# Nanobody recognition of a Hahellaceae sulfurtransferase

Target, a sulfurtransferase from Hahellaceae: MARTEFPTDKEGFLRDTRDWSESVAHELARAGSIELDPPRLKLLVAARDYYDQYGQAPLARSFVRHCQQQDPAVSSMTLMQYFPPSSQAGSSIKQICRIAGLPKPPGCL

Starting nanobody, numbered sequentially along its chain: QVQLQESGGGLVQAGGSLRLSCAASGSSISGNFMGWYRQAPGKQREFVAISQNRATLYAGSVKGRFTISRDNAKNTVYLQMNSLEPEDTAVYYCNVLHNSRDYWGQGTQVTVSA

Modelled complex:
Amino acid sequence: MARTEFPTDKEGFLRDTRDWSESVAHELARAGSIELDPPRLKLLVAARDYYDQYGQAPLARSFVRHCQQQDPAVSSMTLMQYFPPSSQAGSSIKQICRIAGLPKPPGCL
Amino acid sequence: QVQLQESGGGLVQAGGSLRLSCAASGSSISGNFMGWYRQAPGKQREFVAISQNRATLYAGSVKGRFTISRDNAKNTVYLQMNSLEPEDTAVYYCNVLHNSRDYWGQGTQVTVSA
């Protein structure tokens, strides 16, 4: 598979969110040393659901509230558990948006 | 409590199609994560498809052939399976995440003959 199938910016965000697919998500995750399993896939789907509803990538607080509508157990710790923050990977929400093929969250870039 | 009942499985020749249904009762599943998983003999249960509202994700092995959909008025989720291959033979399970709990159906057998 060619590395240029889906152009990204320097931080690994898709330049065109319409290029996103399940195989692209797995490749974006692998670039951050993350293997996508069902719990992580659900968080990615929730992020894309948020984007479909509100027209912008979520920030962490808004994303947690969005997830809690259907899963009250979700917290910021849930996000950190599945997408651990680091200087290289960035915040949990930044990683989620990147791997879900969404634009960078405003103000947290 | 949510109860799930799968239906629509059966025997089909390779290249054929089946539509699985999963009827939910006990609570509305509108907005919930819904998914399909499958387990072939001697293998672990594997992810097939999940959705929340219009957002969907598919396993790579079924992408382009399977489509998850839902009818909130019937409280039902579907899996349209096209271009079936013998490797798709498995018990298919419906799953919903509701109030932080995973609920599972009892499964429906899909058998794809060469």

Binding was never measured, and every structure and effect described here is a computed prediction.

## Step 1: L57Q

On first assessment, L57Q seemed to hurt predicted binding severely. In the starting design, the first incumbent, CDR2 residue Leu57 lay against the target's Trp20, Glu22, Leu41 and Val45. With glutamine there, the complex could not be modelled reliably. A polar amide was probably a poor substitute for leucine on this largely hydrophobic patch.

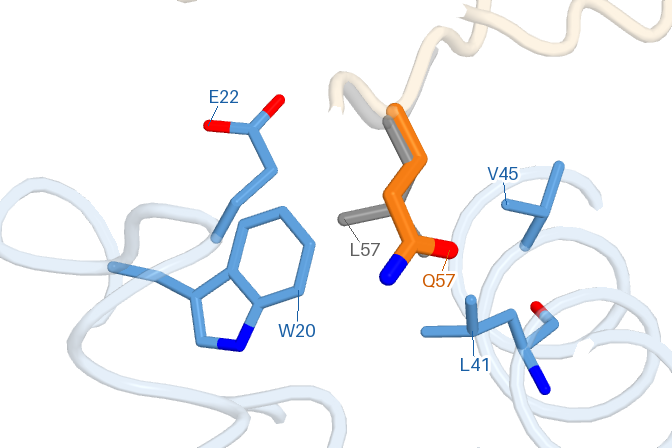
L57Q laid onto the earlier design's pose, with the old side chain gray, the new one orange and target residues Trp20, Glu22, Leu41 and Val45 blue. Each close-up shows one of several predicted models, with close polar atoms joined by dashes; a bond that most other predictions lack is treated as absent in the text.

## Step 2: H98L

H98L brought no appreciable change from the incumbent in predicted binding and was not kept. Histidine and leucine at this CDR3 position both merely grazed the target's Gln70, so the side chain's polarity apparently mattered little.

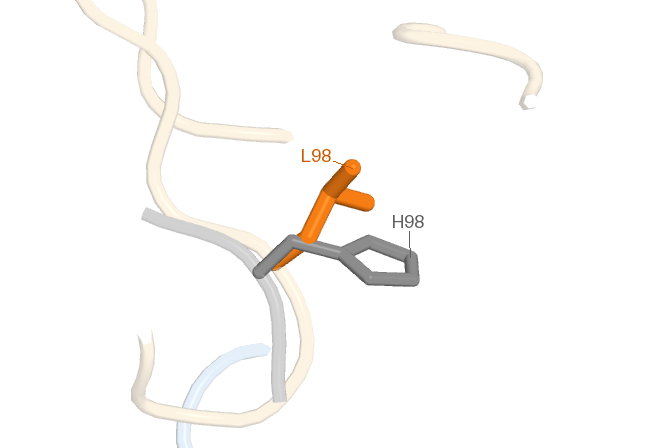
H98L, with no target residue near enough to be drawn.

## Step 3: S100M

According to the model, S100M probably impaired recognition of the target greatly. Ser100 in CDR3 had hydrogen-bonded to Asp71 and the backbone of Ala73, both in a target loop. The variant yielded no dependable binding geometry, plausibly because methionine is longer and has no hydroxyl to offer these partners.

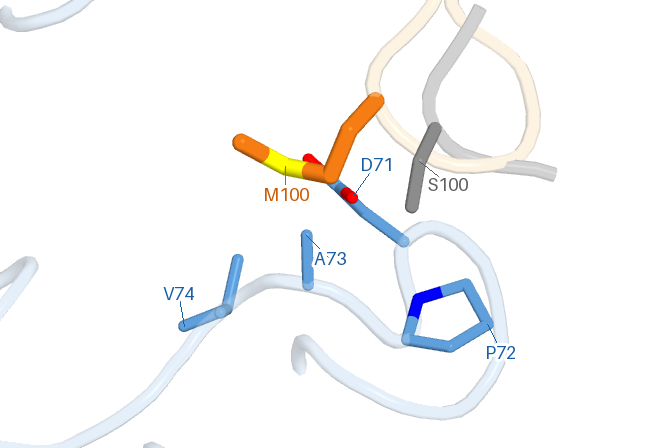
S100M superimposed on the earlier design's pose, with target residues Asp71, Pro72, Ala73 and Val74.

## Step 4: L97H

For the L97H variant, predicted affinity fell relative to the incumbent. Leu97 in CDR3 had rested against the target's Asp71, whereas histidine touched and hydrogen-bonded to both Asp71 and Lys42. Binder Asn99 also gained a backbone hydrogen bond with target Gln70, but binder Ile50 lost its packing on target Leu41 and Val45. The added polar bonds may have been too little to repay that hydrophobic loss.

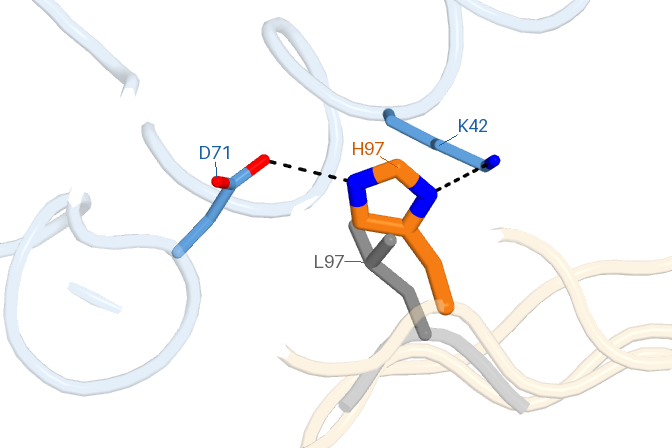
L97H beside target residues Lys42 and Asp71.

## Step 5: F33I

With F33I installed, the nanobody was predicted to be a far superior binder, and it became the incumbent. Phe33 in CDR1 had covered Lys42, Val45 and Ala46 on a target helix. Isoleucine kept Lys42 and Val45 but gave up Ala46, while binder Asn99 formed a main-chain hydrogen bond with target Gln70.

A smaller nonpolar side chain may have let the surfaces settle together more comfortably. The Asn99 bond was unlikely to be the whole explanation, since it had also appeared with L97H.

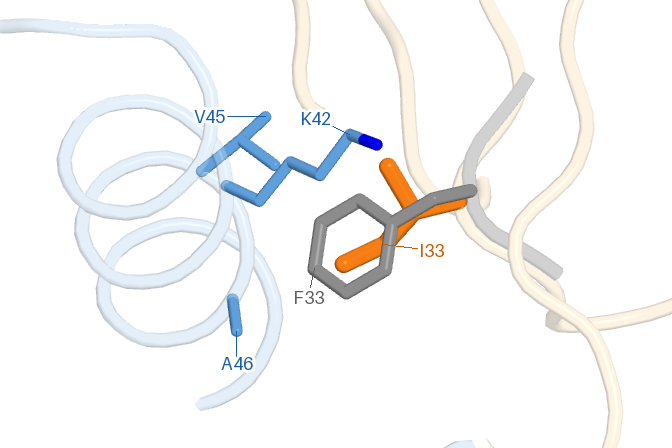
F33I beside target residues Lys42, Val45 and Ala46.

## Step 6: N32D

Incorporating N32D was predicted to leave affinity essentially unaltered, so the F33I incumbent stood. Asn32 in CDR1 had hydrogen-bonded to the target's Gln70, which aspartate only brushed. That bond appeared to be dispensable.

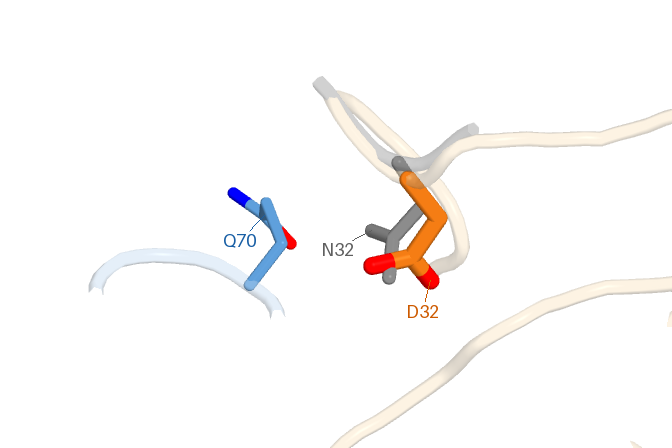
N32D near target residue Gln70.

## Step 7: N32S

N32S looked binding-neutral in the prediction and was set aside. The shorter serine likewise gave up the hydrogen bond to target Gln70 and retained only a faint contact, again suggesting that little depended on the asparagine.

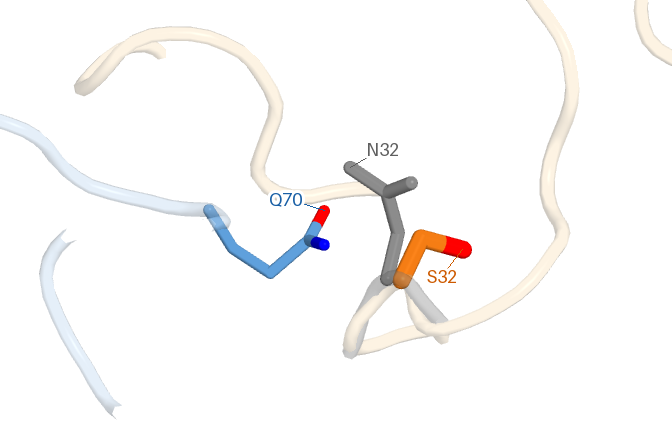
N32S with the target's Gln70.

## Step 8: I33E

I33E marked a steep regression from the incumbent in predicted binding. Ile33 had packed against the target's Lys42 and Val45, and its replacement left no credible model of the complex. Although glutamate might seem a natural partner for lysine, it probably placed a charge where valine and the hydrocarbon stem of lysine favored a nonpolar neighbor.

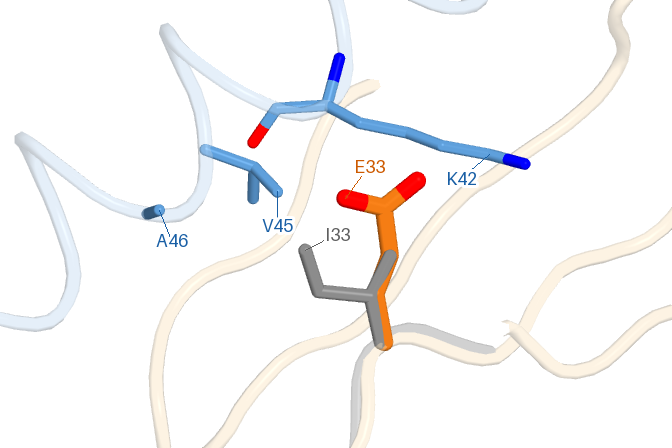
I33E laid onto the earlier design's pose, with target residues Lys42, Val45 and Ala46.

## Step 9: N32Y

By the model's account, N32Y probably left recognition intact, and the incumbent was retained. Tyrosine leaned on the target's Gln70 in place of the asparagine's hydrogen bond. Acidic, small and aromatic replacements had all fared alike, as expected of a permissive position.

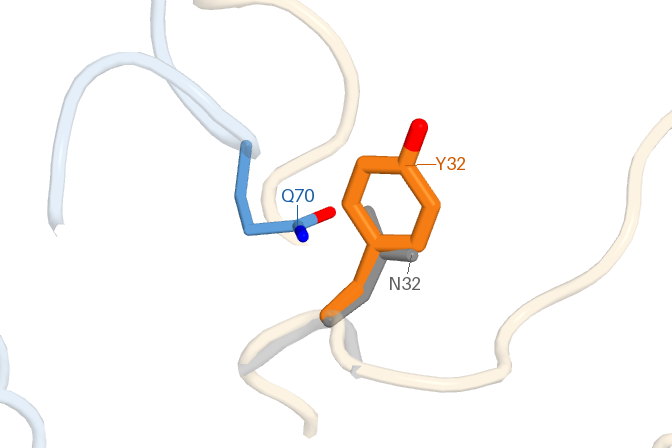
N32Y next to target residue Gln70.

## Step 10: Q52L

The predicted affinity of the Q52L variant stayed level with the incumbent's, and the mutation was not adopted. Gln52 in CDR2 had packed on the target's Asp49. Leucine additionally reached Val45, Ala46 and Gln70, while binder Asn32 lost its hydrogen bond to Gln70. Touching more of the target brought no evident advantage.

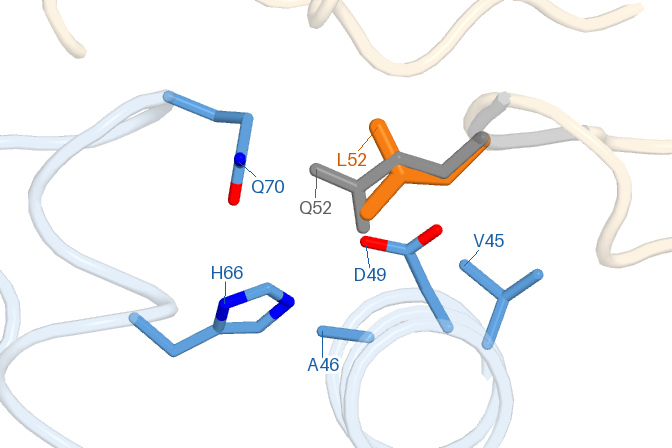
Q52L among target residues Val45, Ala46, Asp49, His66 and Gln70.

## Step 11: S100H

Carrying S100H, the nanobody was predicted to be an inferior binder. In the incumbent, Ser100 hydrogen-bonded to target Asp71 and the backbone of Ala73, and its own main chain bonded to that of Gln70. Histidine made none of these bonds and lay against target Pro72 instead. Its ring can form hydrogen bonds, but was probably too bulky to take serine's place.

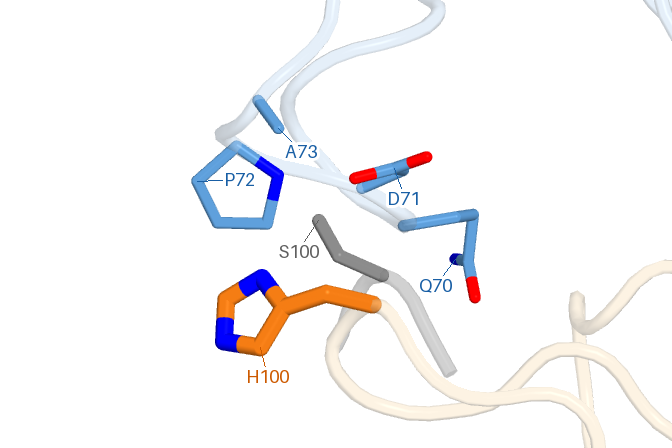
S100H beside target residues Gln70, Asp71, Pro72 and Ala73.

## Step 12: R54K

Introducing R54K had no clear effect on computed affinity, and the incumbent stayed. Arginine and lysine at this CDR2 position each made only glancing contact with the target's Asp52. The exchange preserved a positive charge that was scarcely engaged.

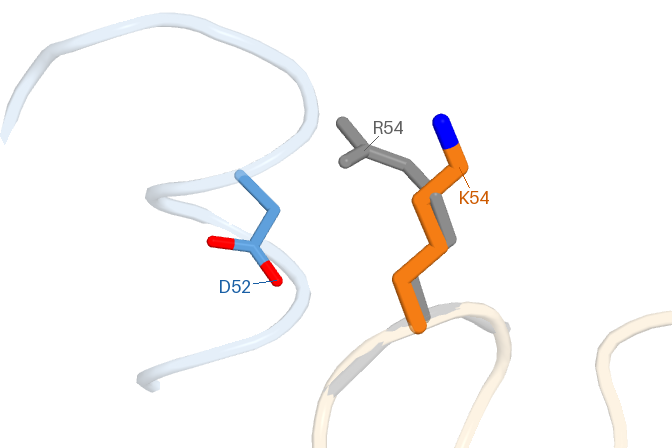
R54K near target residue Asp52.

## Step 13: G31R

G31R appeared neutral for predicted binding and was not carried forward. Gly31 in CDR1 had only skimmed the target's Gln70. Arginine extended toward target Gln53, Gln69 and Gln70 without engaging any firmly, and binder Asn32 lost its bond to Gln70. There seemed to be room for a long side chain, but no good partner for it.

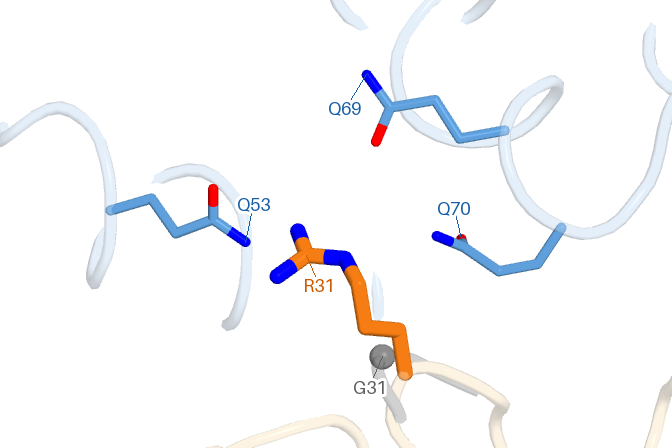
G31R with target residues Gln53, Gln69 and Gln70.

## Step 14: R54G

R54G registered no real change from the incumbent in the prediction and was also left out. Glycine, like arginine, stayed at the margin of the target's Asp52. Removing the entire side chain at no apparent cost suggested that these opposite charges had contributed little as a pair.

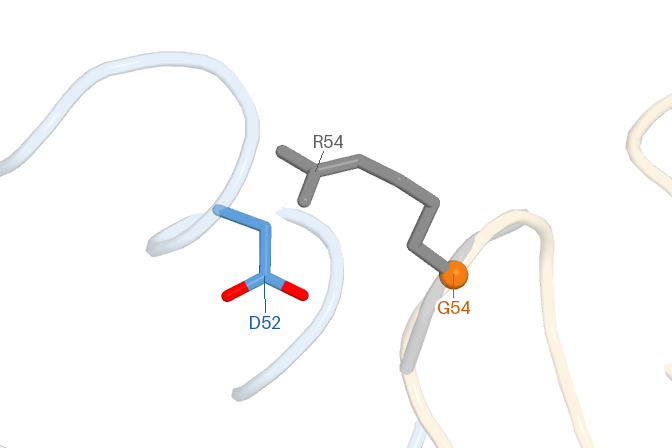
R54G with the target's Asp52.

## Step 15: I33H

The model indicated that I33H probably impaired recognition. Where isoleucine had packed on target Lys42 and Val45, histidine packed on Lys42 and Ala46 and hydrogen-bonded to the Lys42 backbone. The new bond evidently did not compensate for a more polar ring. Together with phenylalanine and glutamate, this pointed to a preference for a compact aliphatic residue.

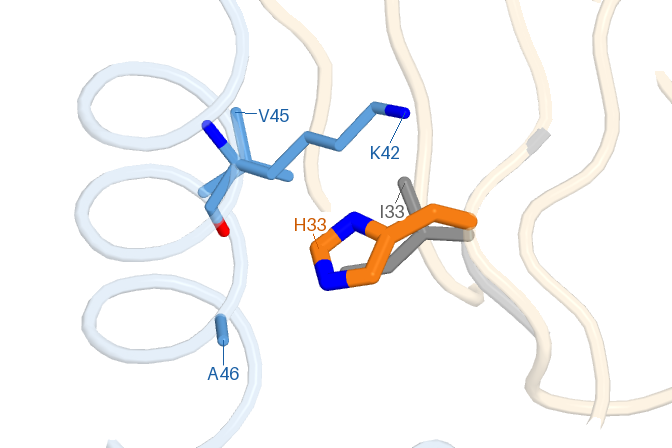
I33H against target residues Lys42, Val45 and Ala46.

## Step 16: S100M

For S100M, now made on the F33I incumbent, predicted affinity fell sharply. Methionine rested on the target's Ala73 but lost serine's hydrogen bonds to Gln70, Asp71 and Ala73, and binder Ile50 came away from target Leu41. Poor results on both backgrounds, along with that of histidine, suggested that this loop required a small polar partner.

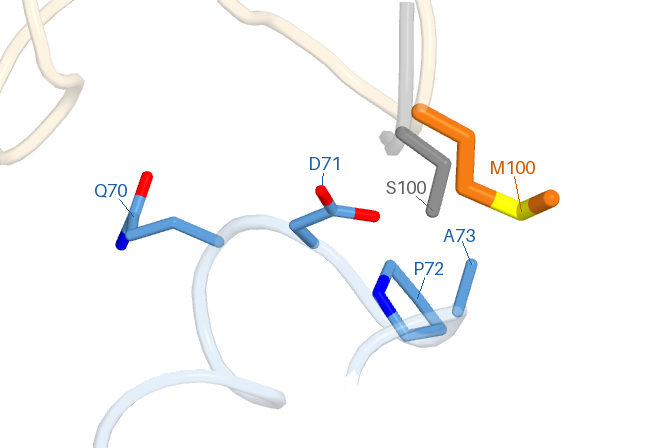
S100M beside target residues Gln70, Asp71, Pro72 and Ala73.

## Step 17: Q52Y

With Q52Y in place, the nanobody was expected to be a far inferior binder. Tyrosine extended glutamine's contact with target Asp49 to Val45, Ala46 and Gln70, just as leucine had. This time, however, binder Ile33 lost target Val45, binder Ala55 lost target Arg48, and binder Asn99 lost its backbone bond to Gln70. The large, rigid ring may have wedged the surfaces apart where leucine had fitted.

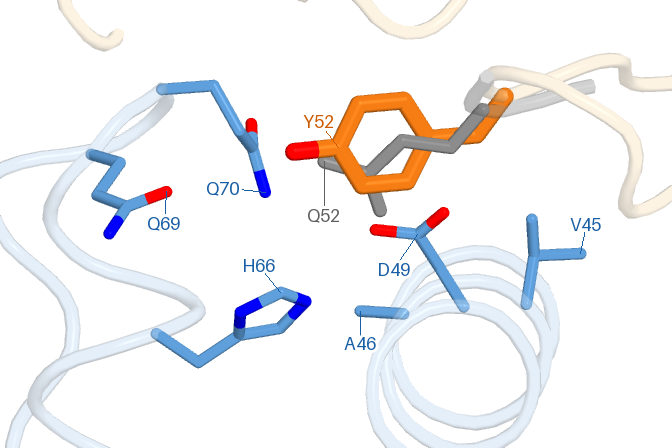
Q52Y among target residues Val45, Ala46, Asp49, His66, Gln69 and Gln70.

## Step 18: G31D

Incorporating G31D was predicted to boost affinity, and the variant became the incumbent. Glycine's slight contact with target Gln70 gave way to a hydrogen bond from the backbone of Asp31. Binder Gln52 also bonded to Gln70, and framework Phe47 gained packing on target Glu22. In exchange, binder Asn32 lost its bond to Gln70 and Ile33 its contact with Val45.

Because the new bond at position 31 used the main chain, aspartate may have acted by adjusting CDR1 rather than by pairing its charge. The contacts did not explain why it succeeded in this where arginine had not.

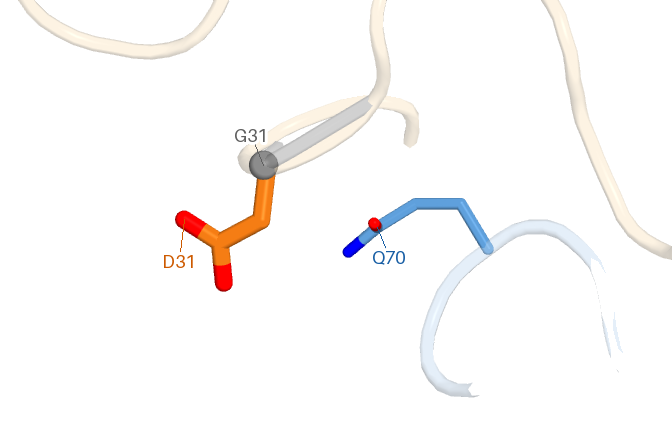
G31D next to target residue Gln70.

## The resulting design

The best design overall combined G31D + F33I. It had a confidently modelled interface and was predicted to bind far better than the starting nanobody.

Final sequence: QVQLQESGGGLVQAGGSLRLSCAASGSSISDNIMGWYRQAPGKQREFVAISQNRATLYAGSVKGRFTISRDNAKNTVYLQMNSLEPEDTAVYYCNVLHNSRDYWGQGTQVTVSA

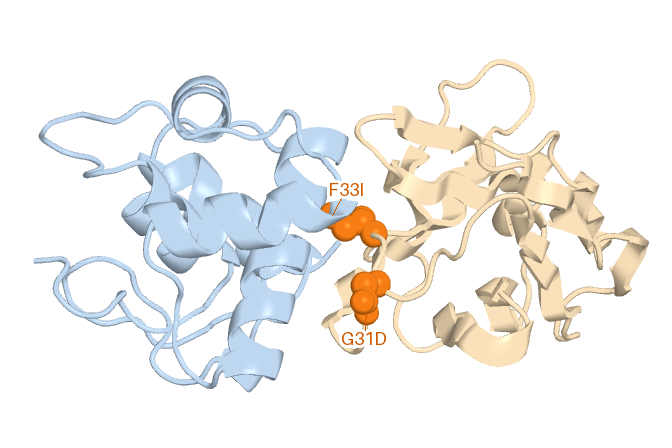
The whole final complex, with the target pale blue, the binder pale orange and the side chains that differ from the start shown as orange spheres.

## What the target wants from a binder

The predictions favored nonpolar side chains against the target's helical surface around Leu41, Lys42 and Val45, with leucine at binder position 57 and a compact isoleucine at 33. Binder Ile50 lay on the same surface, and loss of its packing accompanied weaker predicted binding. Around target Gln70 to Ala73, they favored a small hydrogen-bonding serine at 100, leucine over histidine at 97, and aspartate at 31.

The binder's Asp102 salt bridge to target Lys42, its Asn53 hydrogen bond to Asp49, and framework packing by Tyr37 and Phe47 were present in both the starting and final models, though never tested by mutation. Binder positions 32, 54 and 98 tolerated every replacement tried, and 52 accepted glutamine or leucine.

The predictions argued against glutamine at 57, charge or rings at 33, bulk at 100 and tyrosine at 52. Extra contacts were a poor guide when they came at the expense of the fit elsewhere.